Q: The target is Addiction module antitoxin: MESMKLLKTLMSIKRLCVKYEIRVLKEYKKNYKKLTLKEKDLVDEIVYRLSNNETLERKYKDHKLKGEFKELRECHVKPDLLLIYQKQDDKLILTCINIGSHSELF
The starting nanobody is: EVQVVESGGGLVQPGGSLRLSCAASGFTSSSSPGGVAWYRQAPGNQHERVAIIFGLGSTRYPDSVKGRFTISRDNAKNTGYLQMNSLKSEDTAVYYCARIFFNTDLADFITYWGQGTQVTVSS

Co-folded model of the target and the binder:
């Protein structure tokens, strides 16, 4: 009983201390500049939460991409604004790869 | 120069309420309003984040204050607020406001801290 409570406490402390180094690619920077201030606020919240190792709510539809991009993830900042990112848990690196509508990215 | 100034701290009895304010100045109008967070530190303890509100208003709280503390913001006044209700002696601490912005060139979040405001919950 007490060792289970201690383990849960230690896991909570460890999770709160995990911080990912952020990297941004040239395409992300270019497309980020085109975003409205509201859109920048939305993606910045998501990037902040991902860099602190948070799990996103179901509405963001966060998932792995398929095929040659299987190392990458996509989430929906809003219905037609997609964040393409890579999260390397073994290196604690979060890379913001691209941002844009589905037609712009694919 | 970016400045962040807290106010509203003080002495209050258990069960009481306080409202903290976080005024900021010196930001350019060309960027997003960023995040506002409140941290607290009691003597001998590490900093604890007790609230964060993001640019469009979503909020997060740790279990220790959930249901008792409410963060809000007024972007027109560039001011954040922390409403603290049902205060307990364990809430006694210095409370710090933080303003958090993403900088794409540095690829990191830049944080601006206030000087802190003391909250004391005692009979």

A: All structures and binding changes here are a computational model's predictions, not measurements.

Q: With each chain numbered sequentially, the first step is F109V in the binder's CDR3. What happens to a phenylalanine site that lies against target Ile22, Asp44, Val47 and Tyr48?

A: Computed binding goes down, so the starting design remains the parent, the one each substitution is made on. Valine touches target Val18, Ile22 and Tyr48, the pose shifts, and binder Asp108 loses its salt bridge to target Lys19. Valine is probably too short to replace the ring.

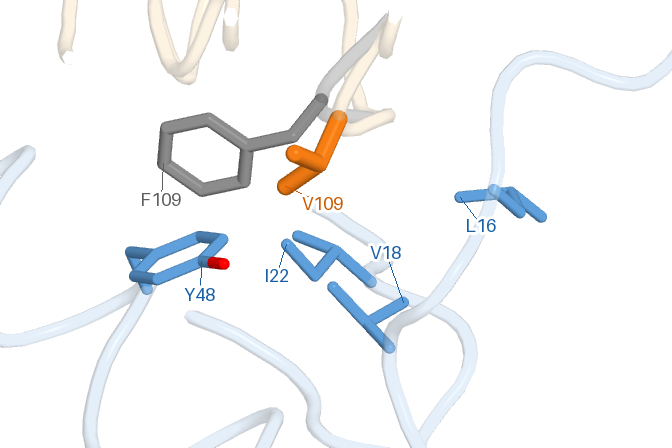
F109V near target Val18, Ile22 and Tyr48, with the old binder laid onto the new pose (old side chain gray, new orange, target residues blue). Here and below, any dashes link polar atoms that lie close in one sampled model; the discussion ignores those that don't recur across predictions.

Q: What about F54Y in CDR2, where phenylalanine rests on target Glu45 and Tyr48?

A: It scores below the parent. Tyrosine keeps those neighbors and adds target Arg49, so lost contact isn't the explanation. Its hydroxyl may be costly to take out of water.

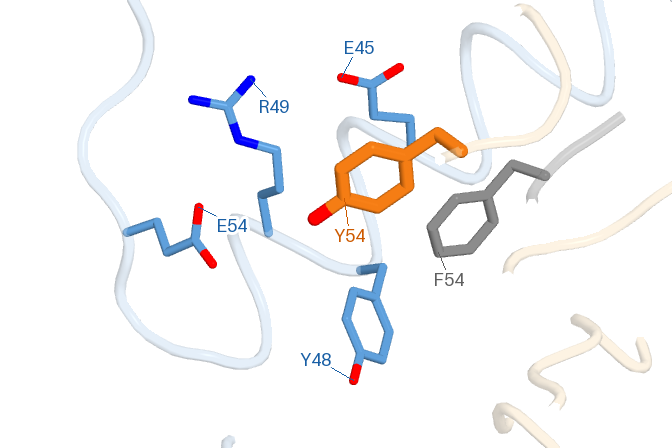
F54Y beside target Glu45, Tyr48, Arg49 and Glu54.

Q: Gly35 in CDR1 has no consistent contact with the target. What does G35I do?

A: Predicted binding is improved, and this becomes the parent. Isoleucine reaches target Tyr48, which binder Ile52, Phe54, Ile100 and Phe109 already touch. It likely fills a gap in the hydrophobic cluster around that helix residue.

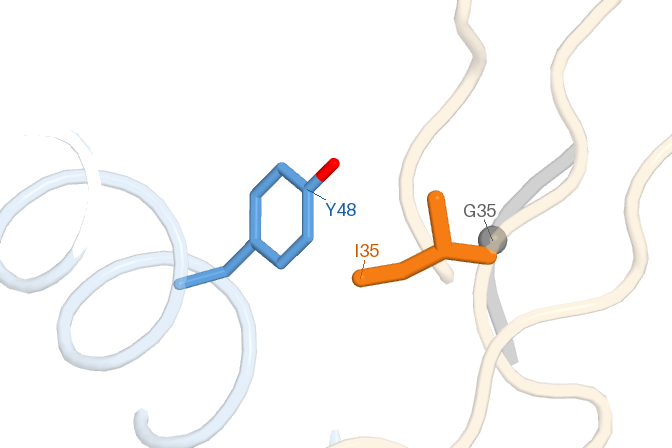
G35I next to target Tyr48.

Q: Its neighbor Val36 also lacks a steady target contact. How does V36I fare?

A: Computed binding goes up, and Ile36 is carried forward. It has no steady contact either, though binder Ala107 now meets target Arg23. The extra carbon may adjust the nanobody's own packing, but the contacts don't establish a cause.

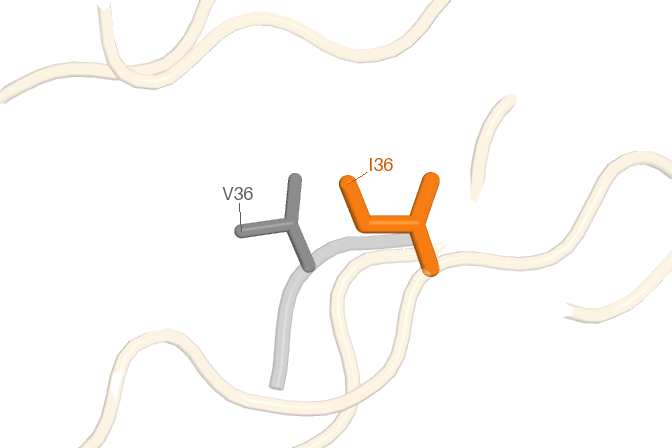
V36I, with no target residue close enough to draw.

Q: In this parent, binder Phe54 touches target Glu45, Tyr48 and Arg49. What follows from F54S?

A: It is predicted to destabilize the complex. Serine retains only Glu45, and binder Ala107 leaves target Arg23. A small polar side chain presumably cannot cover the stretch of helix that the ring does.

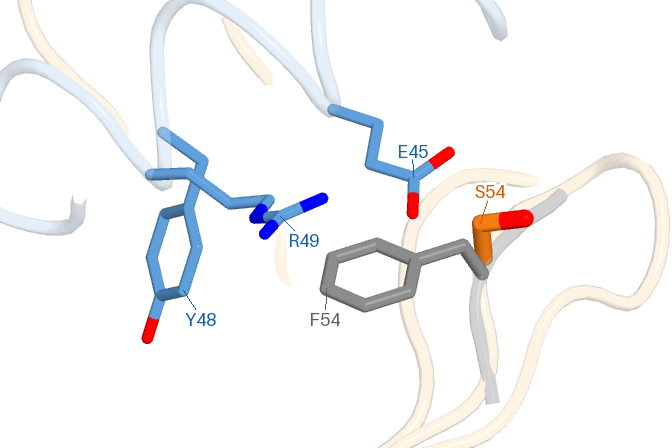
F54S with target Glu45, Tyr48 and Arg49.

Q: And G55H, at a CDR2 glycine that just grazes target Asp41?

A: The variant is predicted to bind worse. Histidine settles against Asp41, but the pose moves, separating binder Leu56 from that aspartate and binder Ala107 from target Arg23. The loop may need glycine's small size or backbone freedom.

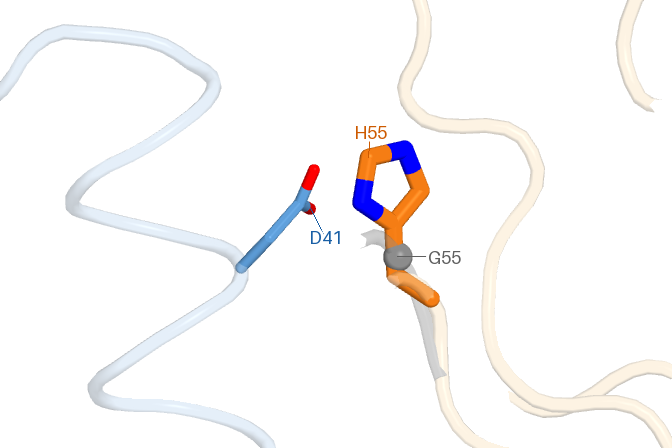
G55H beside target Asp41.

Q: How does F54Y do on the parent carrying Ile35 and Ile36, where the ring already meets target Glu45, Tyr48 and Arg49?

A: Predicted binding is about unchanged, and Phe54 stays. Tyrosine has the same partners, while binder Phe102 loses target Ile22 and Val24, and binder Ala107 loses target Arg23. The hydroxyl's cost seems to depend on the surrounding sequence.

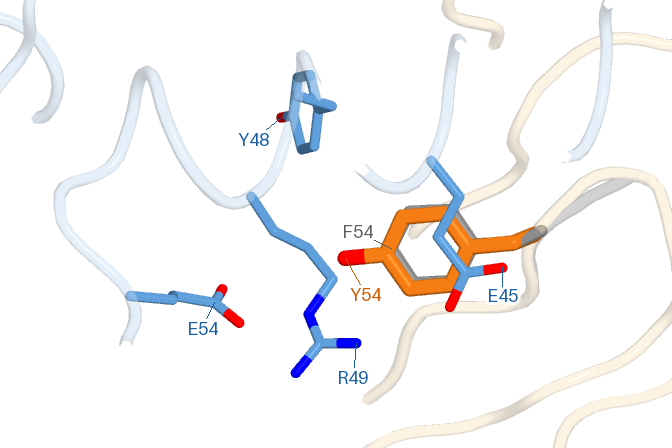
F54Y among target Glu45, Tyr48, Arg49 and Glu54.

Q: Leu56 in CDR2 lies along target Lys38, Asp41 and Leu42. What comes of L56F?

A: It scores roughly level with the parent, which is retained. Phenylalanine touches Lys38 and Leu42 but not Asp41, suggesting that this helix surface accepts either hydrophobic residue. Binder Ala107 again parts from target Arg23, so that contact alone appears to matter little.

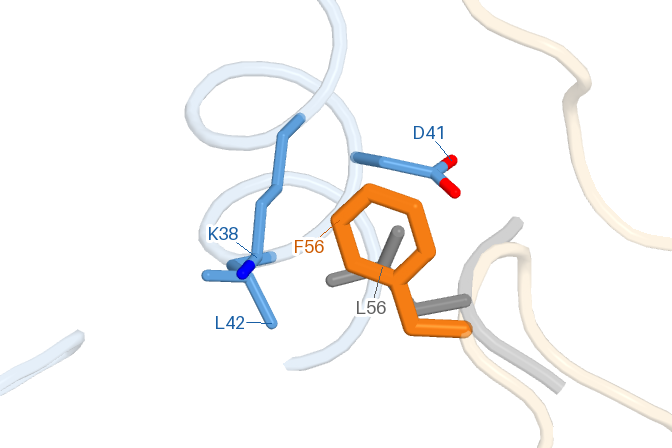
L56F against target Lys38, Asp41 and Leu42.

Q: F54K puts a positive charge where the binder's ring meets target Glu45, Tyr48 and Arg49. What is the result?

A: Computed binding goes down sharply. Lysine keeps Glu45 and forms a salt bridge with target Glu54, but loses Tyr48 and sits near the target's positive Arg49. The pose shifts, and binder Leu56 and Phe102 come off target Asp41 and Tyr32, respectively. Repulsion and lost aromatic packing probably outweigh the new bridge.

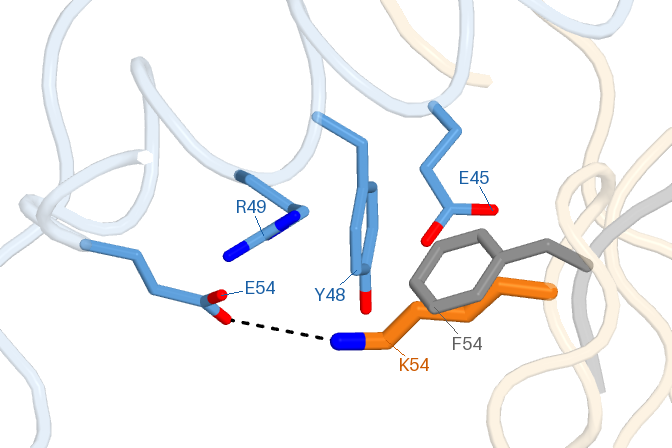
F54K with target Glu45, Tyr48, Arg49 and Glu54.

Q: Binder Ile35 leans on target Tyr48. How does I35L compare?

A: Predicted binding is reduced. Leucine still touches Tyr48, so the difference may lie in shape: isoleucine branches closer to the backbone and could fit this space more snugly.

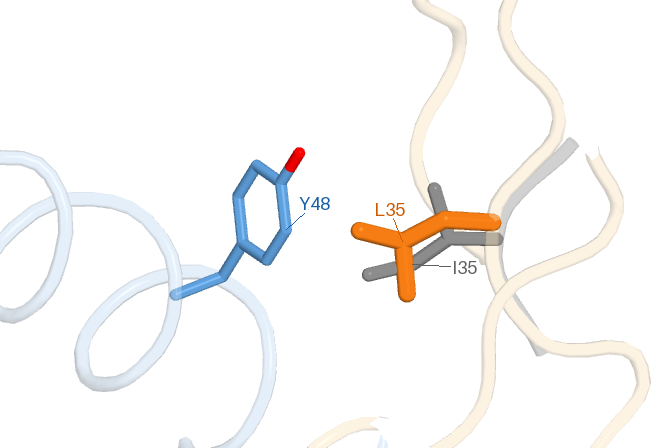
I35L next to target Tyr48.

Q: What about F109M, replacing the binder ring that contacts target Ile22, Asp44, Val47 and Tyr48?

A: It scores far below the parent. Methionine reaches the same residues, but in an altered pose. Binder His47 picks up target Ser12, Ile13 and Leu16, while binder Phe102 loses target Ile22 and binder Asp105 loses a salt bridge to target Lys29. A flexible chain may not anchor CDR3 as a rigid ring does.

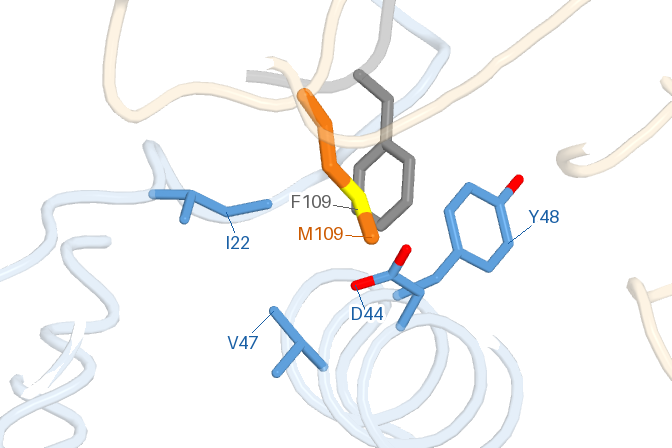
F109M among target Ile22, Asp44, Val47 and Tyr48.

Q: Arg60 in CDR2 forms salt bridges with target Glu54 and Glu57, close to the target's like-charged Arg49. What does R60K change?

A: Computed binding holds about steady, and arginine stays. Lysine bridges only to Glu54 and rests against target Arg49, while binder His47 gains target Ile13. Either positive residue seems adequate beside this acidic loop.

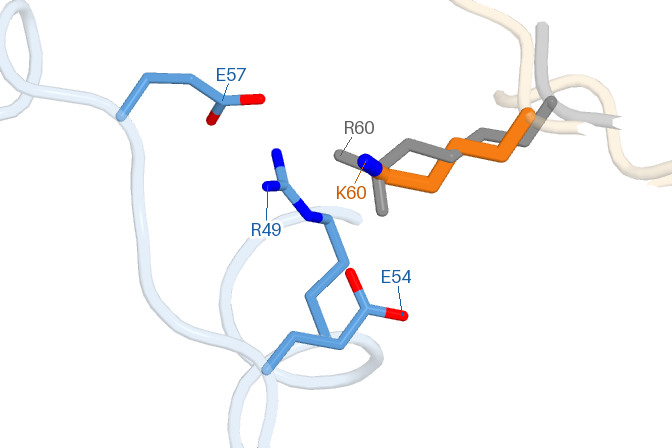
R60K near target Arg49, Glu54 and Glu57.

Q: Ile52 in CDR2 sits against target Tyr48. What happens with I52W?

A: The substitution is predicted to destabilize the complex greatly. Tryptophan only skims Tyr48, and the nanobody repositions, bringing its Tyr39 and His47 onto target Ile13 and its own Arg49 onto target Cys17. The bulky indole probably doesn't fit the cluster around Tyr48.

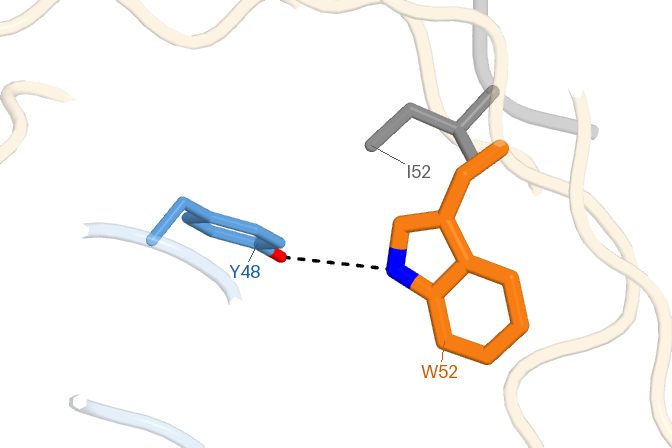
I52W beside target Tyr48.

Q: Thr104 in CDR3 touches target Tyr32. How does the step to T104V go?

A: It scores above the parent and replaces it. Valine contacts target Tyr28, Lys29, Tyr32 and Lys33, and binder Asp105 gains a salt bridge to Lys33, although binder Phe102 loses target Val24. Exchanging a hydroxyl for a methyl likely suits this helix face of tyrosine rings and lysine hydrocarbon stems.

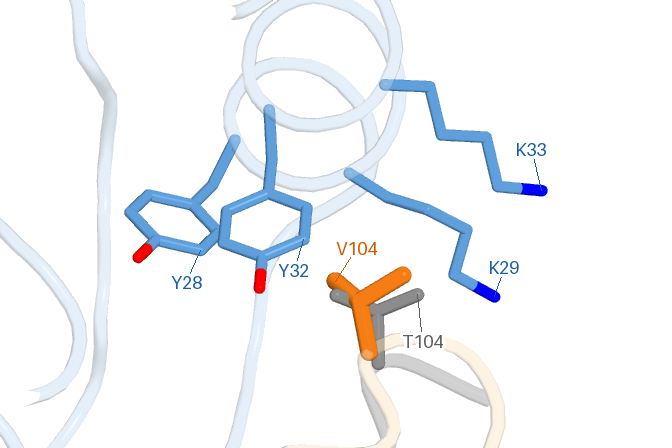
T104V against target Tyr28, Lys29, Tyr32 and Lys33.

Q: Binder Phe102 now lies against target Ile22, Tyr32 and Asp44. What does F102Y do?

A: Computed binding goes down. Tyrosine keeps Tyr32 and Asp44 but loses Ile22, and new contacts elsewhere, including a salt bridge from binder Arg49 to target Glu54, don't compensate. Added polarity may draw the ring away from the hydrophobic isoleucine.

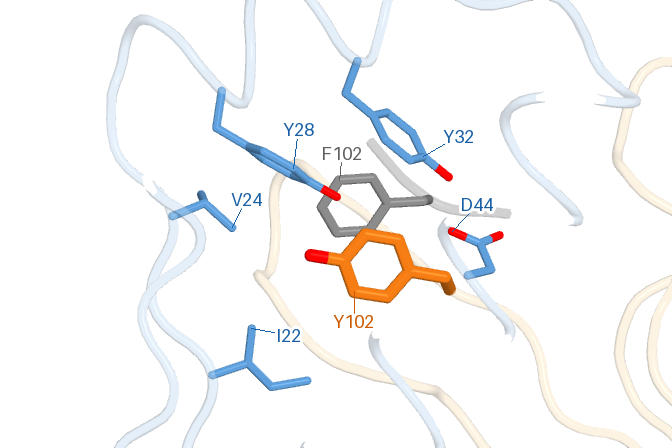
F102Y with target Ile22, Val24, Tyr28, Tyr32 and Asp44.

Q: And F102N, starting from the same contacts with target Ile22, Tyr32 and Asp44?

A: This too is predicted to bind worse. Asparagine hydrogen-bonds to Tyr32 and Asp44, and binder Arg49 again pairs with target Glu54, but the Ile22 contact is gone. Both replacements lose it, which suggests that nonpolar coverage is worth more here than hydrogen bonds.

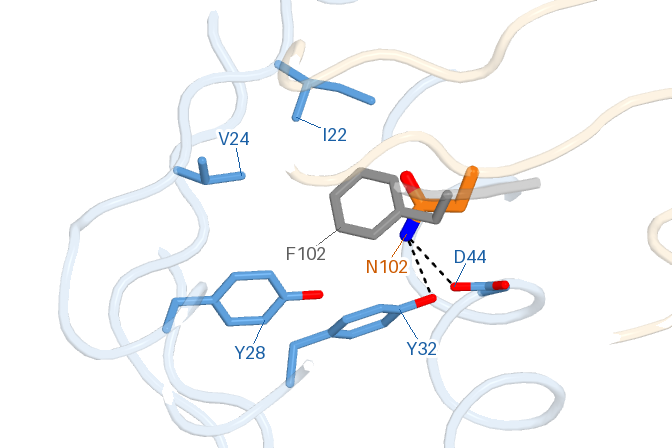
F102N near target Ile22, Val24, Tyr28, Tyr32 and Asp44.

Q: F54L puts an aliphatic side chain in place of the binder ring on target Glu45, Tyr48 and Arg49. How does it fare?

A: Predicted binding is greatly reduced. Leucine touches the same residues, but binder Arg60 loses its bridge to target Glu57, and binder Leu56 trades contact with target Asp41 for a backbone hydrogen bond to target Glu45. Given serine, lysine and tyrosine as well, the site appears to need a flat aromatic ring more than hydrophobicity alone.

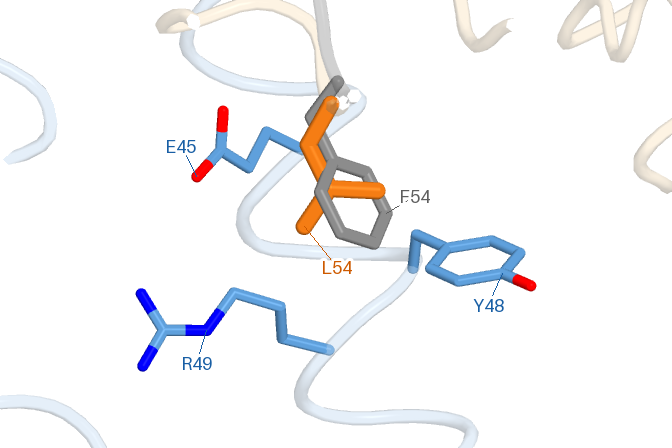
F54L beside target Glu45, Tyr48 and Arg49, with the old binder laid onto the new pose.

Q: Binder Val104 meets target Tyr28, Lys29, Tyr32 and Lys33. What about V104I?

A: Predicted binding is essentially unchanged, so valine remains. Isoleucine gains target Val24 and gives up Lys33, plausibly an even exchange.

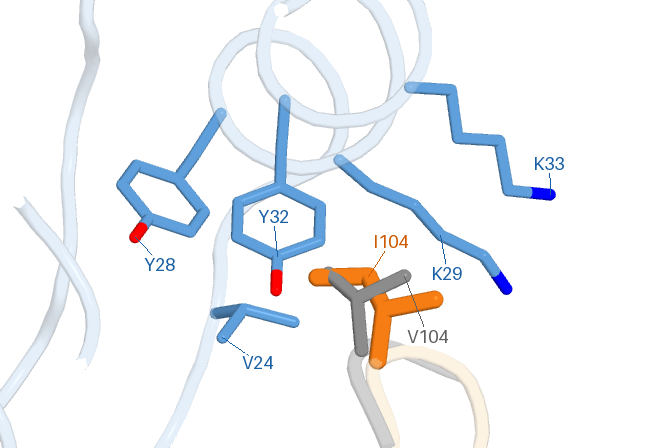
V104I among target Val24, Tyr28, Lys29, Tyr32 and Lys33.

Q: What does I52Y do where the binder's isoleucine contacts target Tyr48?

A: It scores below the parent. Tyrosine still lies against Tyr48, so the contacts don't show why. Together with tryptophan, it suggests that a compact aliphatic residue fits here better than a ring.

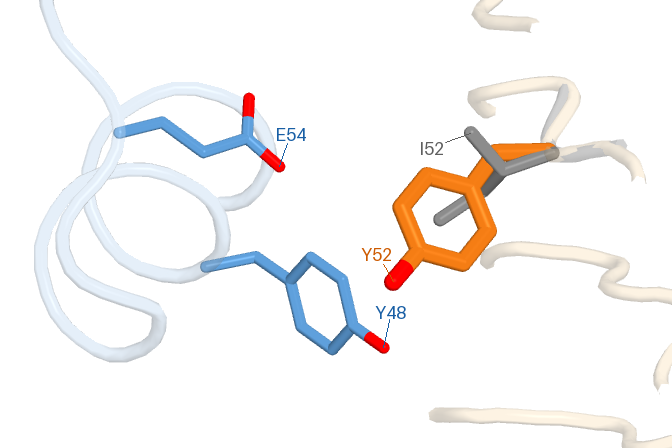
I52Y near target Tyr48 and Glu54, with the old binder laid onto the new pose.

Q: Which design comes out best overall?

A: The one carrying G35I, V36I and T104V. It is predicted to bind far better than the start, with a confidently modelled interface.
Its sequence is: EVQVVESGGGLVQPGGSLRLSCAASGFTSSSSPGIIAWYRQAPGNQHERVAIIFGLGSTRYPDSVKGRFTISRDNAKNTGYLQMNSLKSEDTAVYYCARIFFNVDLADFITYWGQGTQVTVSS

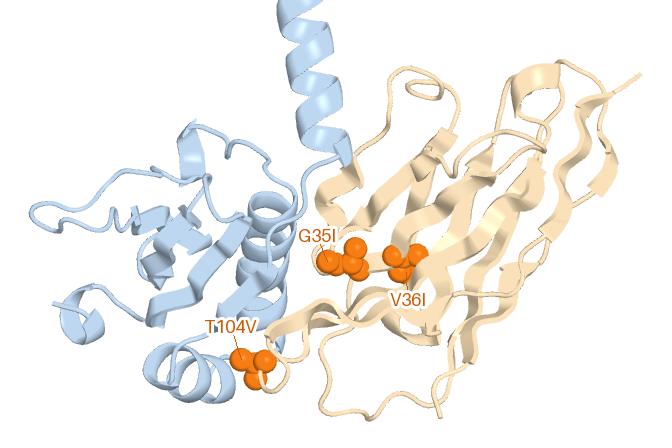
The whole final complex, with the target pale blue, the binder pale orange and the side chains that differ from the start as orange spheres.

Q: What does this target want from a binder?

A: The predictions favor a closely fitted hydrophobic cluster around target Tyr48, built from binder Ile35, Ile52, Phe54, Ile100 and Phe109. Among the residues compared, isoleucine does best at 35 and 52, and phenylalanine at 54 and 109, with tyrosine at 54 at most its equal. Near target Tyr32, they favor phenylalanine at binder position 102 and valine or isoleucine at 104. Binder Ile36 seems to help indirectly.

Around that core, binder position 56 accepts leucine or phenylalanine, and 60 accepts arginine or lysine beside target Glu54. The modelled interface also has hydrogen bonds from binder Ser32 and Ser58 to target Asp41 and Glu45, respectively, and a salt bridge from binder Asp105 to target Lys33, though no substitution isolates their value.

The predictions disfavor removing the binder's rings at 54 and 109, adding rings at 52 or 55, and adding polarity at 102. Touching the same target residues is no guarantee of equal computed binding, so shape deserves as much attention as contact.